# A minibinder at the helical surface of FliT

The target was the flagellar protein FliT from Donghicola.

Target sequence: MSSDLVRHMTSAQSLERLADIARRLEKAASAGALEEVARLDHELRCAALAVVGTIPQGEAPLVEQLESVRDALRAVEVAISSVKVQQKQLKQKIDQSRRLRLAYKRKD

Starting binder: SSERRVRVRRVRGRRPPSVLIVRISGRDGEWTVEIRAGGRVYELRVNPNSAEDVQAFLRVLNSLDASISAKIEILDKYIARMREYQAQ

The predicted pose of the binder on its target:
Amino acid sequence: MSSDLVRHMTSAQSLERLADIARRLEKAASAGALEEVARLDHELRCAALAVVGTIPQGEAPLVEQLESVRDALRAVEVAISSVKVQQKQLKQKIDQSRRLRLAYKRKD
Amino acid sequence: SSERRVRVRRVRGRRPPSVLIVRISGRDGEWTVEIRAGGRVYELRVNPNSAEDVQAFLRVLNSLDASISAKIEILDKYIARMREYQAQ
Repeated sequence: MSSDLVRHMTSAQSLERLADIARRLEKAASAGALEEVARLDHELRCAALAVVGTIPQGEAPLVEQLESVRDALRAVEVAISSVKVQQKQLKQKIDQSRRLRLAYKRKD
Repeated sequence: SSERRVRVRRVRGRRPPSVLIVRISGRDGEWTVEIRAGGRVYELRVNPNSAEDVQAFLRVLNSLDASISAKIEILDKYIARMREYQAQ
């Protein structure tokens, strides 16, 4: 393997990395690992920007290369939306627990 | 096809609109892509069959201070126009 392969990510490699980050983000959100969610959200947004910056090259028609970039960004958007839904549900669960604790204190 | 076919301009103003506006106009082989985002107006003249011009468009898209949803919208409009042009 030449060092050129390590230094240059193809569009396919960039998309695979993006999908991996999105999957890890969904897992972290489901586990309620809020600090990890924040780190992975940042990584996902940076990876998405890297995909957008990929210069179309090679034999595929230009429009198909652009469609690959757009599809990757759509996958990112779906993952972020899923994370936001899970965070909202977790926040609602935390708020409910706090209300129950306050109710117990007042019964004293 | 060259960098001077793709131009990026700033529109002066104290409070430019933050609303994303995307317009693609022009004839076969020479499009004007106008994007208004983040207090700037980007105006690009693009030959959609030129890889160099498409690369310049992607560089502008990458530099935008805009949401992922906004970037997808811009790409969708650009791609749809390319597909329409190719299907003629």

All structures and binding effects described here came from computation, and none was measured.

## The second helix of the binder

In the Lys71→Met variant, the predicted interaction with the target was essentially preserved. Lys71, on the binder's second helix, had only grazed target Leu49, whereas methionine rested against it. The added nonpolar contact brought no clear gain, and the starting design remained the incumbent, the best design so far.

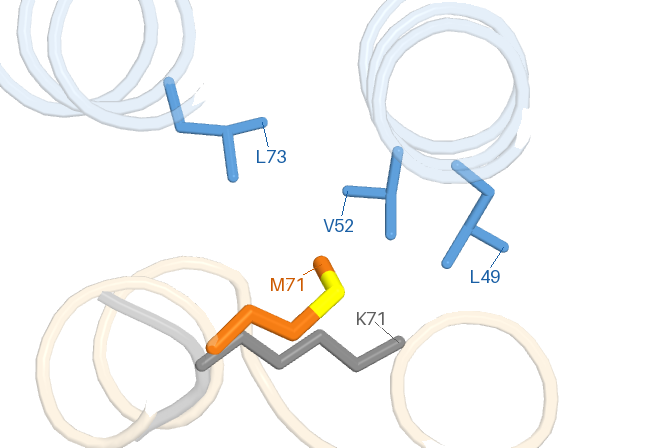
Lys71→Met beside target Leu49, Val52 and Leu73, with the old side chain gray, the new one orange and target residues blue, as in the other close-ups. Dashes in these pictures mark polar contacts in a single prediction; the text follows the consensus of the predictions, so the two can differ.

Carrying Ile72→Glu, the binder was expected to attach with about equal firmness. Ile72 had lain among target Arg70, Leu73, Arg74 and Glu77. Glutamate gave up the Glu77 contact and formed a salt bridge with Arg74, while binder Ser69 now hydrogen-bonded to Glu77 through its backbone. The ion pair may have just repaid the cost of partly burying a charge. The incumbent stood.

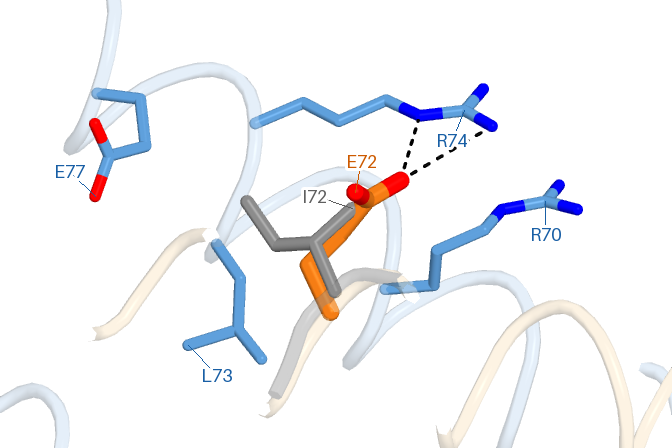
Ile72→Glu with target Arg70, Leu73, Arg74 and Glu77.

Applied to this binder, Tyr78→Phe was predicted to be neutral and was not kept. Either ring leaned on target Leu66, suggesting that the tyrosine hydroxyl contributed little.

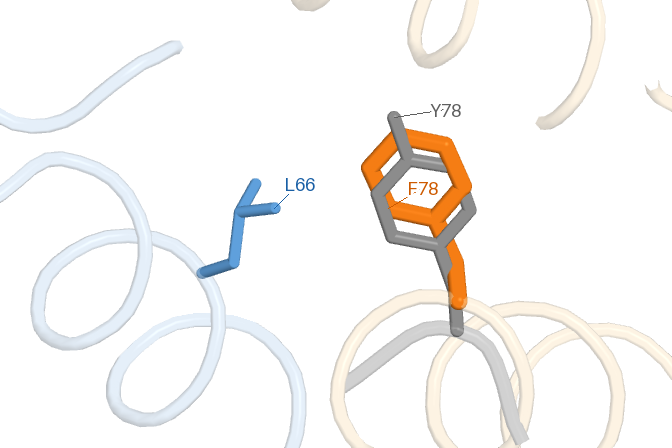
Tyr78→Phe beside target Leu66.

Under Ser69→Leu, the modelled interface became neither clearly stronger nor weaker. Leucine replaced the serine's hydrogen bond to target Glu77 with simple van der Waals contact. On the first helix, binder Gln55, Leu61 and Asn62 lost contacts with target Ile55, Val52 and Gly53, respectively. The hydrogen bond appeared dispensable, and the incumbent was unchanged.

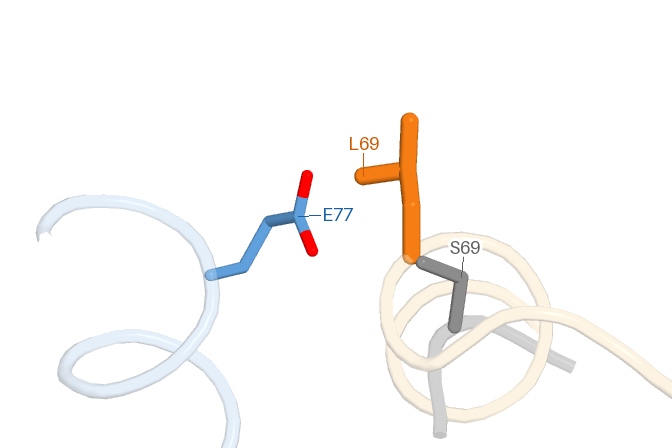
Ser69→Leu beside target Glu77.

## A loop at the rim

With Asn49→Met, the computed interaction was largely unaffected. Both side chains at this binder loop position only brushed target Leu62, so the greasier residue probably had little surface to bury. Binder Leu58 gained a contact with target Val52, but the candidate was set aside.

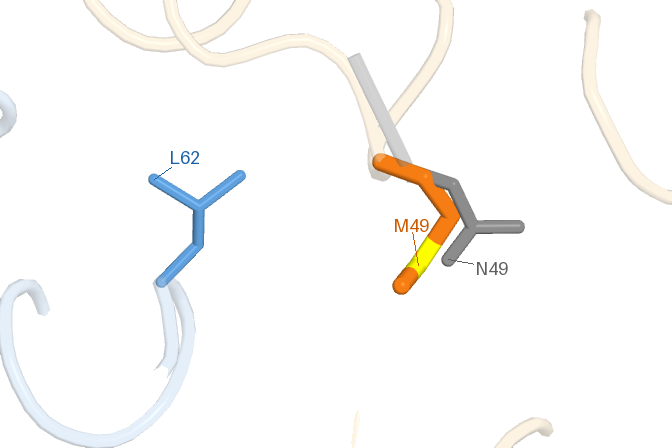
Asn49→Met near target Leu62.

## Around target Leu73 and the neighbouring arginines

In the Lys71→Leu variant, predicted binding was again about the same, leaving the incumbent in place. Lysine had skimmed target Leu49, and leucine made similarly faint contact with Leu49 and Leu73. As with methionine, removing the charge earned nothing evident.

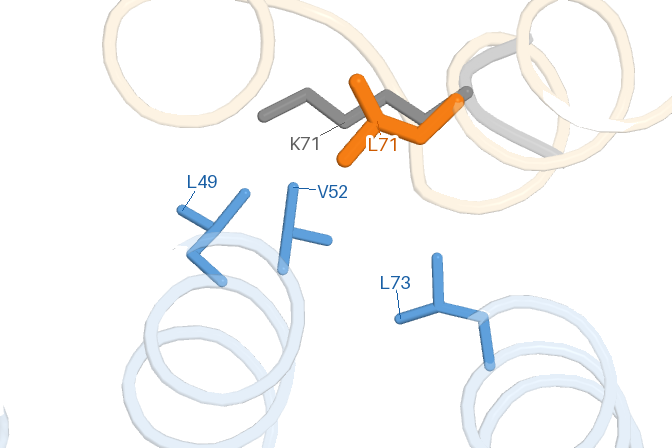
Lys71→Leu with target Leu49, Val52 and Leu73.

Carrying Lys71→Ile, the binder was expected to attach far less firmly, and the candidate was discarded. The variant could not be placed reliably on the target, so no new contacts could be read. Unlike lysine, methionine and leucine, isoleucine branches at the β-carbon. Bulk so close to the backbone might have disturbed this stretch of helix or its fit, though that remained conjecture.

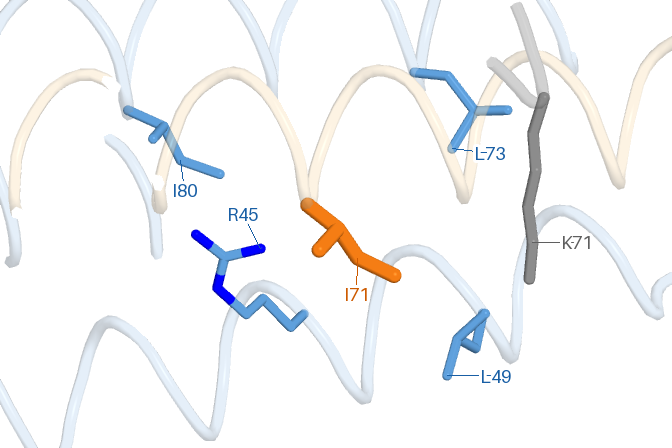
Lys71→Ile, laid onto the earlier design's pose, with target Arg45, Leu49, Leu73 and Ile80.

Ile72→Leu was predicted to be neutral for binding and was not adopted. Leucine met the same target residues as isoleucine: Arg70, Leu73, Arg74 and Glu77. Moving the branch without changing the volume seemed to matter little here.

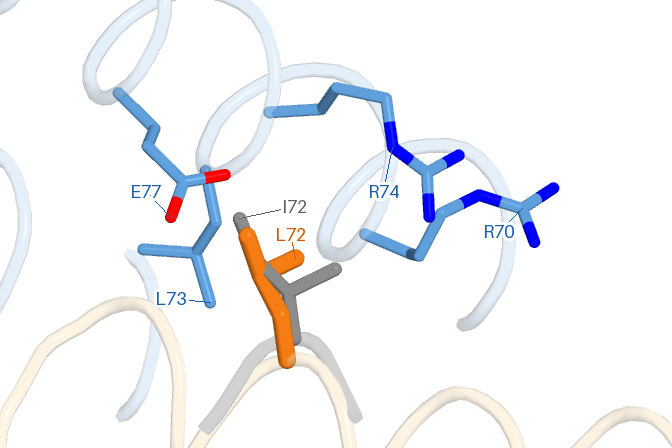
Ile72→Leu among target Arg70, Leu73, Arg74 and Glu77.

Under Asp76→Gln, the modelled interface held roughly its former strength. Asp76, on the second helix, had formed salt bridges with target Arg70 and Arg74. Glutamine offered a hydrogen bond to Arg70 instead, and binder Leu75 gained contact with target Leu66. Exposed salt bridges compete with water and often yield little net energy, which may explain why the charge could be spared. The incumbent kept its aspartate.

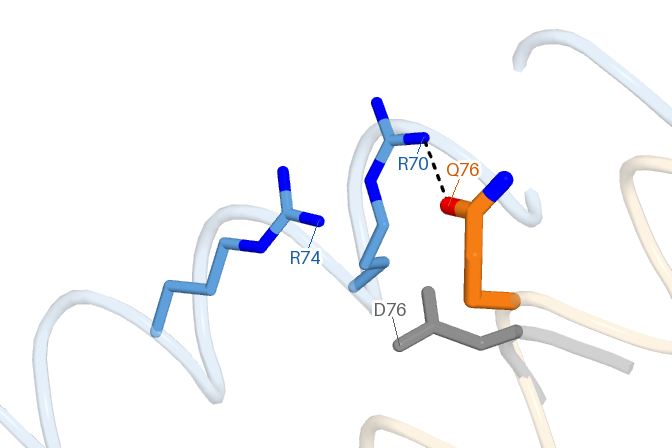
Asp76→Gln facing target Arg70 and Arg74.

With Ile72→Val, interaction with the target was predicted to be favoured. Valine, shorter by a carbon, kept the contacts with target Arg70, Leu73 and Arg74 but no longer reached Glu77. The first helix also changed partners: binder Leu58 met target Val52, and binder Asn62 hydrogen-bonded to the backbone of target Leu49. Meanwhile, binder Gln55, Leu61 and Asn62 parted from target Ile55, Val52 and Gly53, respectively.

Since the larger glutamate and leucine had brought no gain, the smaller side chain may have let the binder settle more comfortably, although the contacts alone did not establish this. The Val72 design became the incumbent.

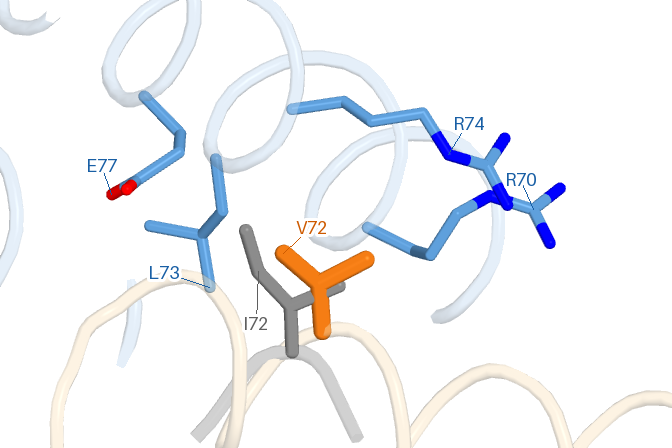
Ile72→Val among target Arg70, Leu73, Arg74 and Glu77.

## The end of the first helix and the adjoining loop

In the Asn62→Leu variant, built on the Val72 design, the predicted interaction was strengthened. Binder Asn62, on the first helix, had touched target Leu49 and Val52 and hydrogen-bonded to the Leu49 backbone. Leucine instead lay against target Ala48 and Leu73. This neighbourhood was largely nonpolar, and a hydrocarbon side chain plausibly suited it better than an amide, which is costly to strip of water.

Elsewhere, binder Gln55 met target Val52 and hydrogen-bonded to its backbone, and binder Ile68 reached target Val76. Binder Leu58 lost contact with target Ile55, as did binder Val72 with target Arg70. The gain may therefore have owed something to this wider adjustment. The design with both Leu62 and Val72 became the incumbent.

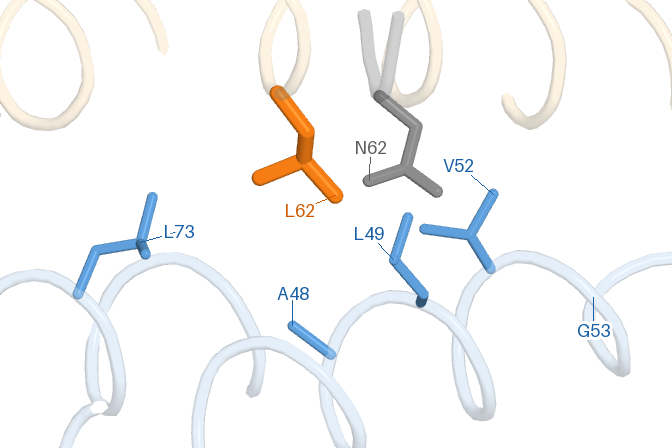
Asn62→Leu with target Ala48, Leu49, Val52, Gly53 and Leu73.

Carrying Asp65→Asn, the binder was expected to hold about as firmly as this incumbent. Neither residue, in the loop between the binder's helices, made lasting contact with the target, which probably explained why the lost charge went unnoticed. The mutation was dropped.

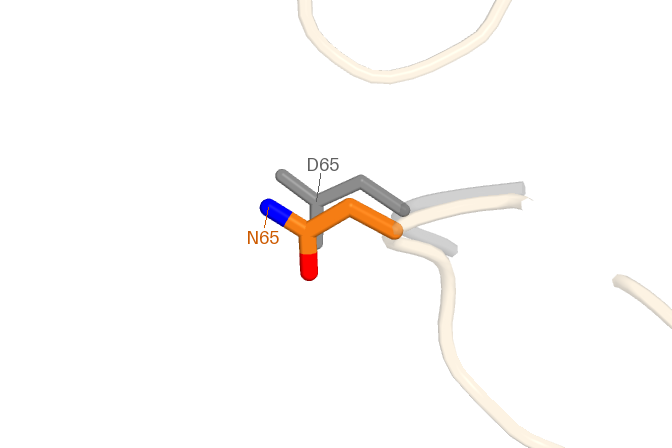
Asp65→Asn, with no target residue close enough to be drawn.

## The charged edge formed by target Arg70, Arg74 and Glu77

Applied to the incumbent, Asp76→Tyr was predicted to be detrimental to binding and was rejected. Tyrosine lay against target Arg70 and Arg74 and hydrogen-bonded to Arg74, but the aspartate's salt bridges were gone. Lost charge alone was an unlikely explanation, because glutamine had been tolerated, albeit in the starting design. The large, rigid ring may have fitted poorly beside the arginines.

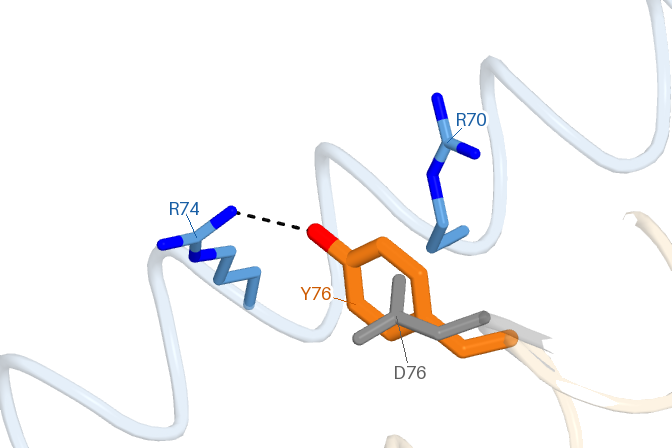
Asp76→Tyr facing target Arg70 and Arg74.

Under Asp76→Glu, the modelled interface became neither appreciably stronger nor weaker. The longer acid still touched target Arg70 and kept the salt bridge to Arg74, but lost the one to Arg70. Binder Leu75 and Gln86 picked up contacts with target Leu66 and Val63, respectively. The site seemed to accept polar side chains of modest size, and Asp76 stayed.

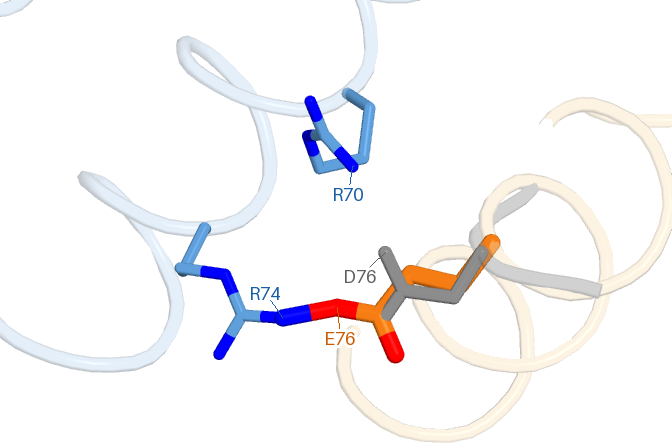
Asp76→Glu facing target Arg70 and Arg74.

With Ile68→Thr, the computed interaction was more or less unaffected. Ile68, at the start of the second helix, had touched target Leu73, Val76 and Glu77. Threonine retained Leu73 and Val76 and hydrogen-bonded to target Arg45, while binder Val72 regained contact with target Arg70. The polar bond may have offset the smaller nonpolar surface. The incumbent stood.

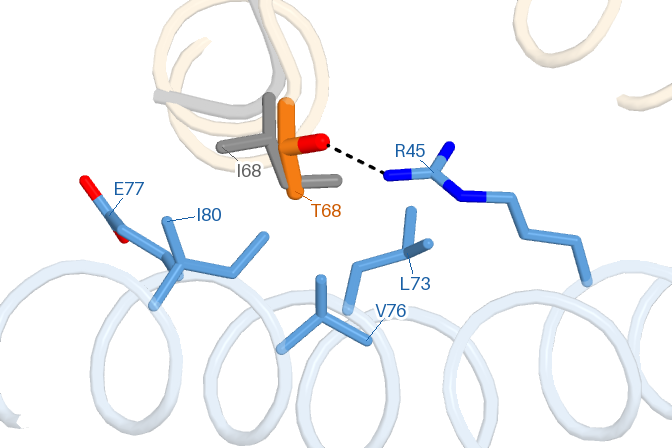
Ile68→Thr with target Arg45, Leu73, Val76, Glu77 and Ile80.

In the Ser69→His variant, predicted binding was about preserved. Histidine hydrogen-bonded to target Glu77, as serine had, and also rested against it. The extra contact gave no clear advantage, so serine was retained.

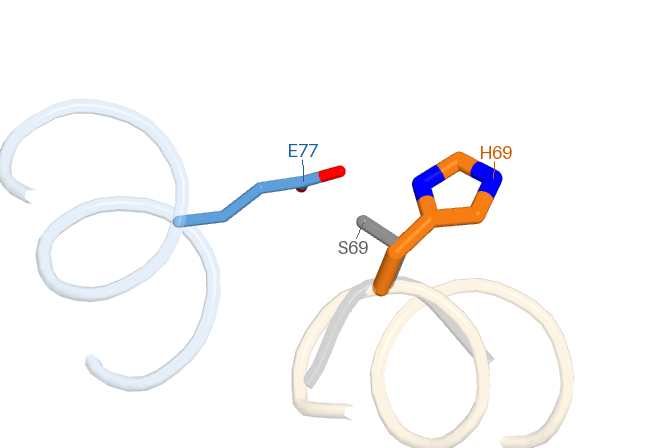
Ser69→His beside target Glu77.

Carrying Ser69→Gly, the binder was expected to attach with similar firmness, and the incumbent was kept. Glycine lost the hydrogen bond and scarcely approached target Glu77. Together with leucine and histidine, it suggested that the side chain at this position contributed little.

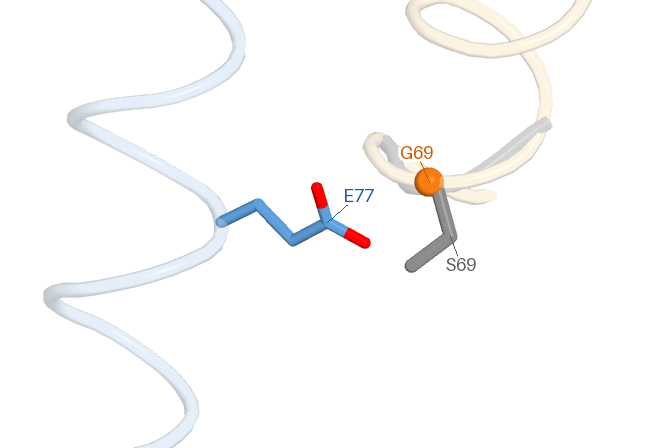
Ser69→Gly near target Glu77.

## What the target asked of a binder

The best design carried Ile72→Val and Asn62→Leu. Its interface was modelled with confidence, and its predicted binding was far better than that of the starting design.

Final binder: SSERRVRVRRVRGRRPPSVLIVRISGRDGEWTVEIRAGGRVYELRVNPNSAEDVQAFLRVLLSLDASISAKVEILDKYIARMREYQAQ

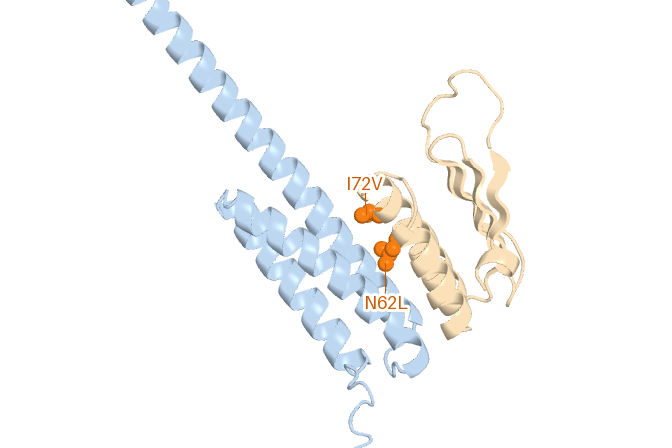
The whole final complex, with the target pale blue, the binder pale orange and the side chains that differ from the start as orange spheres.

The predictions favoured a largely nonpolar face on the binder's two helices, bordered by polar residues. The clearest preferences were for leucine at binder position 62, against target Ala48 and Leu73, and for a small valine at position 72, against target Leu73 and Arg74.

Binder Val54, Leu58, Tyr78, Ile79 and Met82 surrounded target Leu66, and binder Leu75 met target Val69 and Arg70. Binder Gln55 hydrogen-bonded to the backbone of target Val52, and binder Arg83 paired with target Glu67. Of these binder residues, only Tyr78 was varied, and phenylalanine served equally well, so the importance of the others was inferred from their contacts.

Facing the target's arginines, binder position 76 suited aspartate, glutamate or glutamine, and position 68 accepted isoleucine or threonine. Positions 49, 65 and 69 were indifferent to the mutations tried, and added contact at the rim did not by itself improve predicted binding. The choices to avoid were tyrosine at position 76 and, above all, isoleucine at position 71, where lysine, methionine and leucine were all tolerated.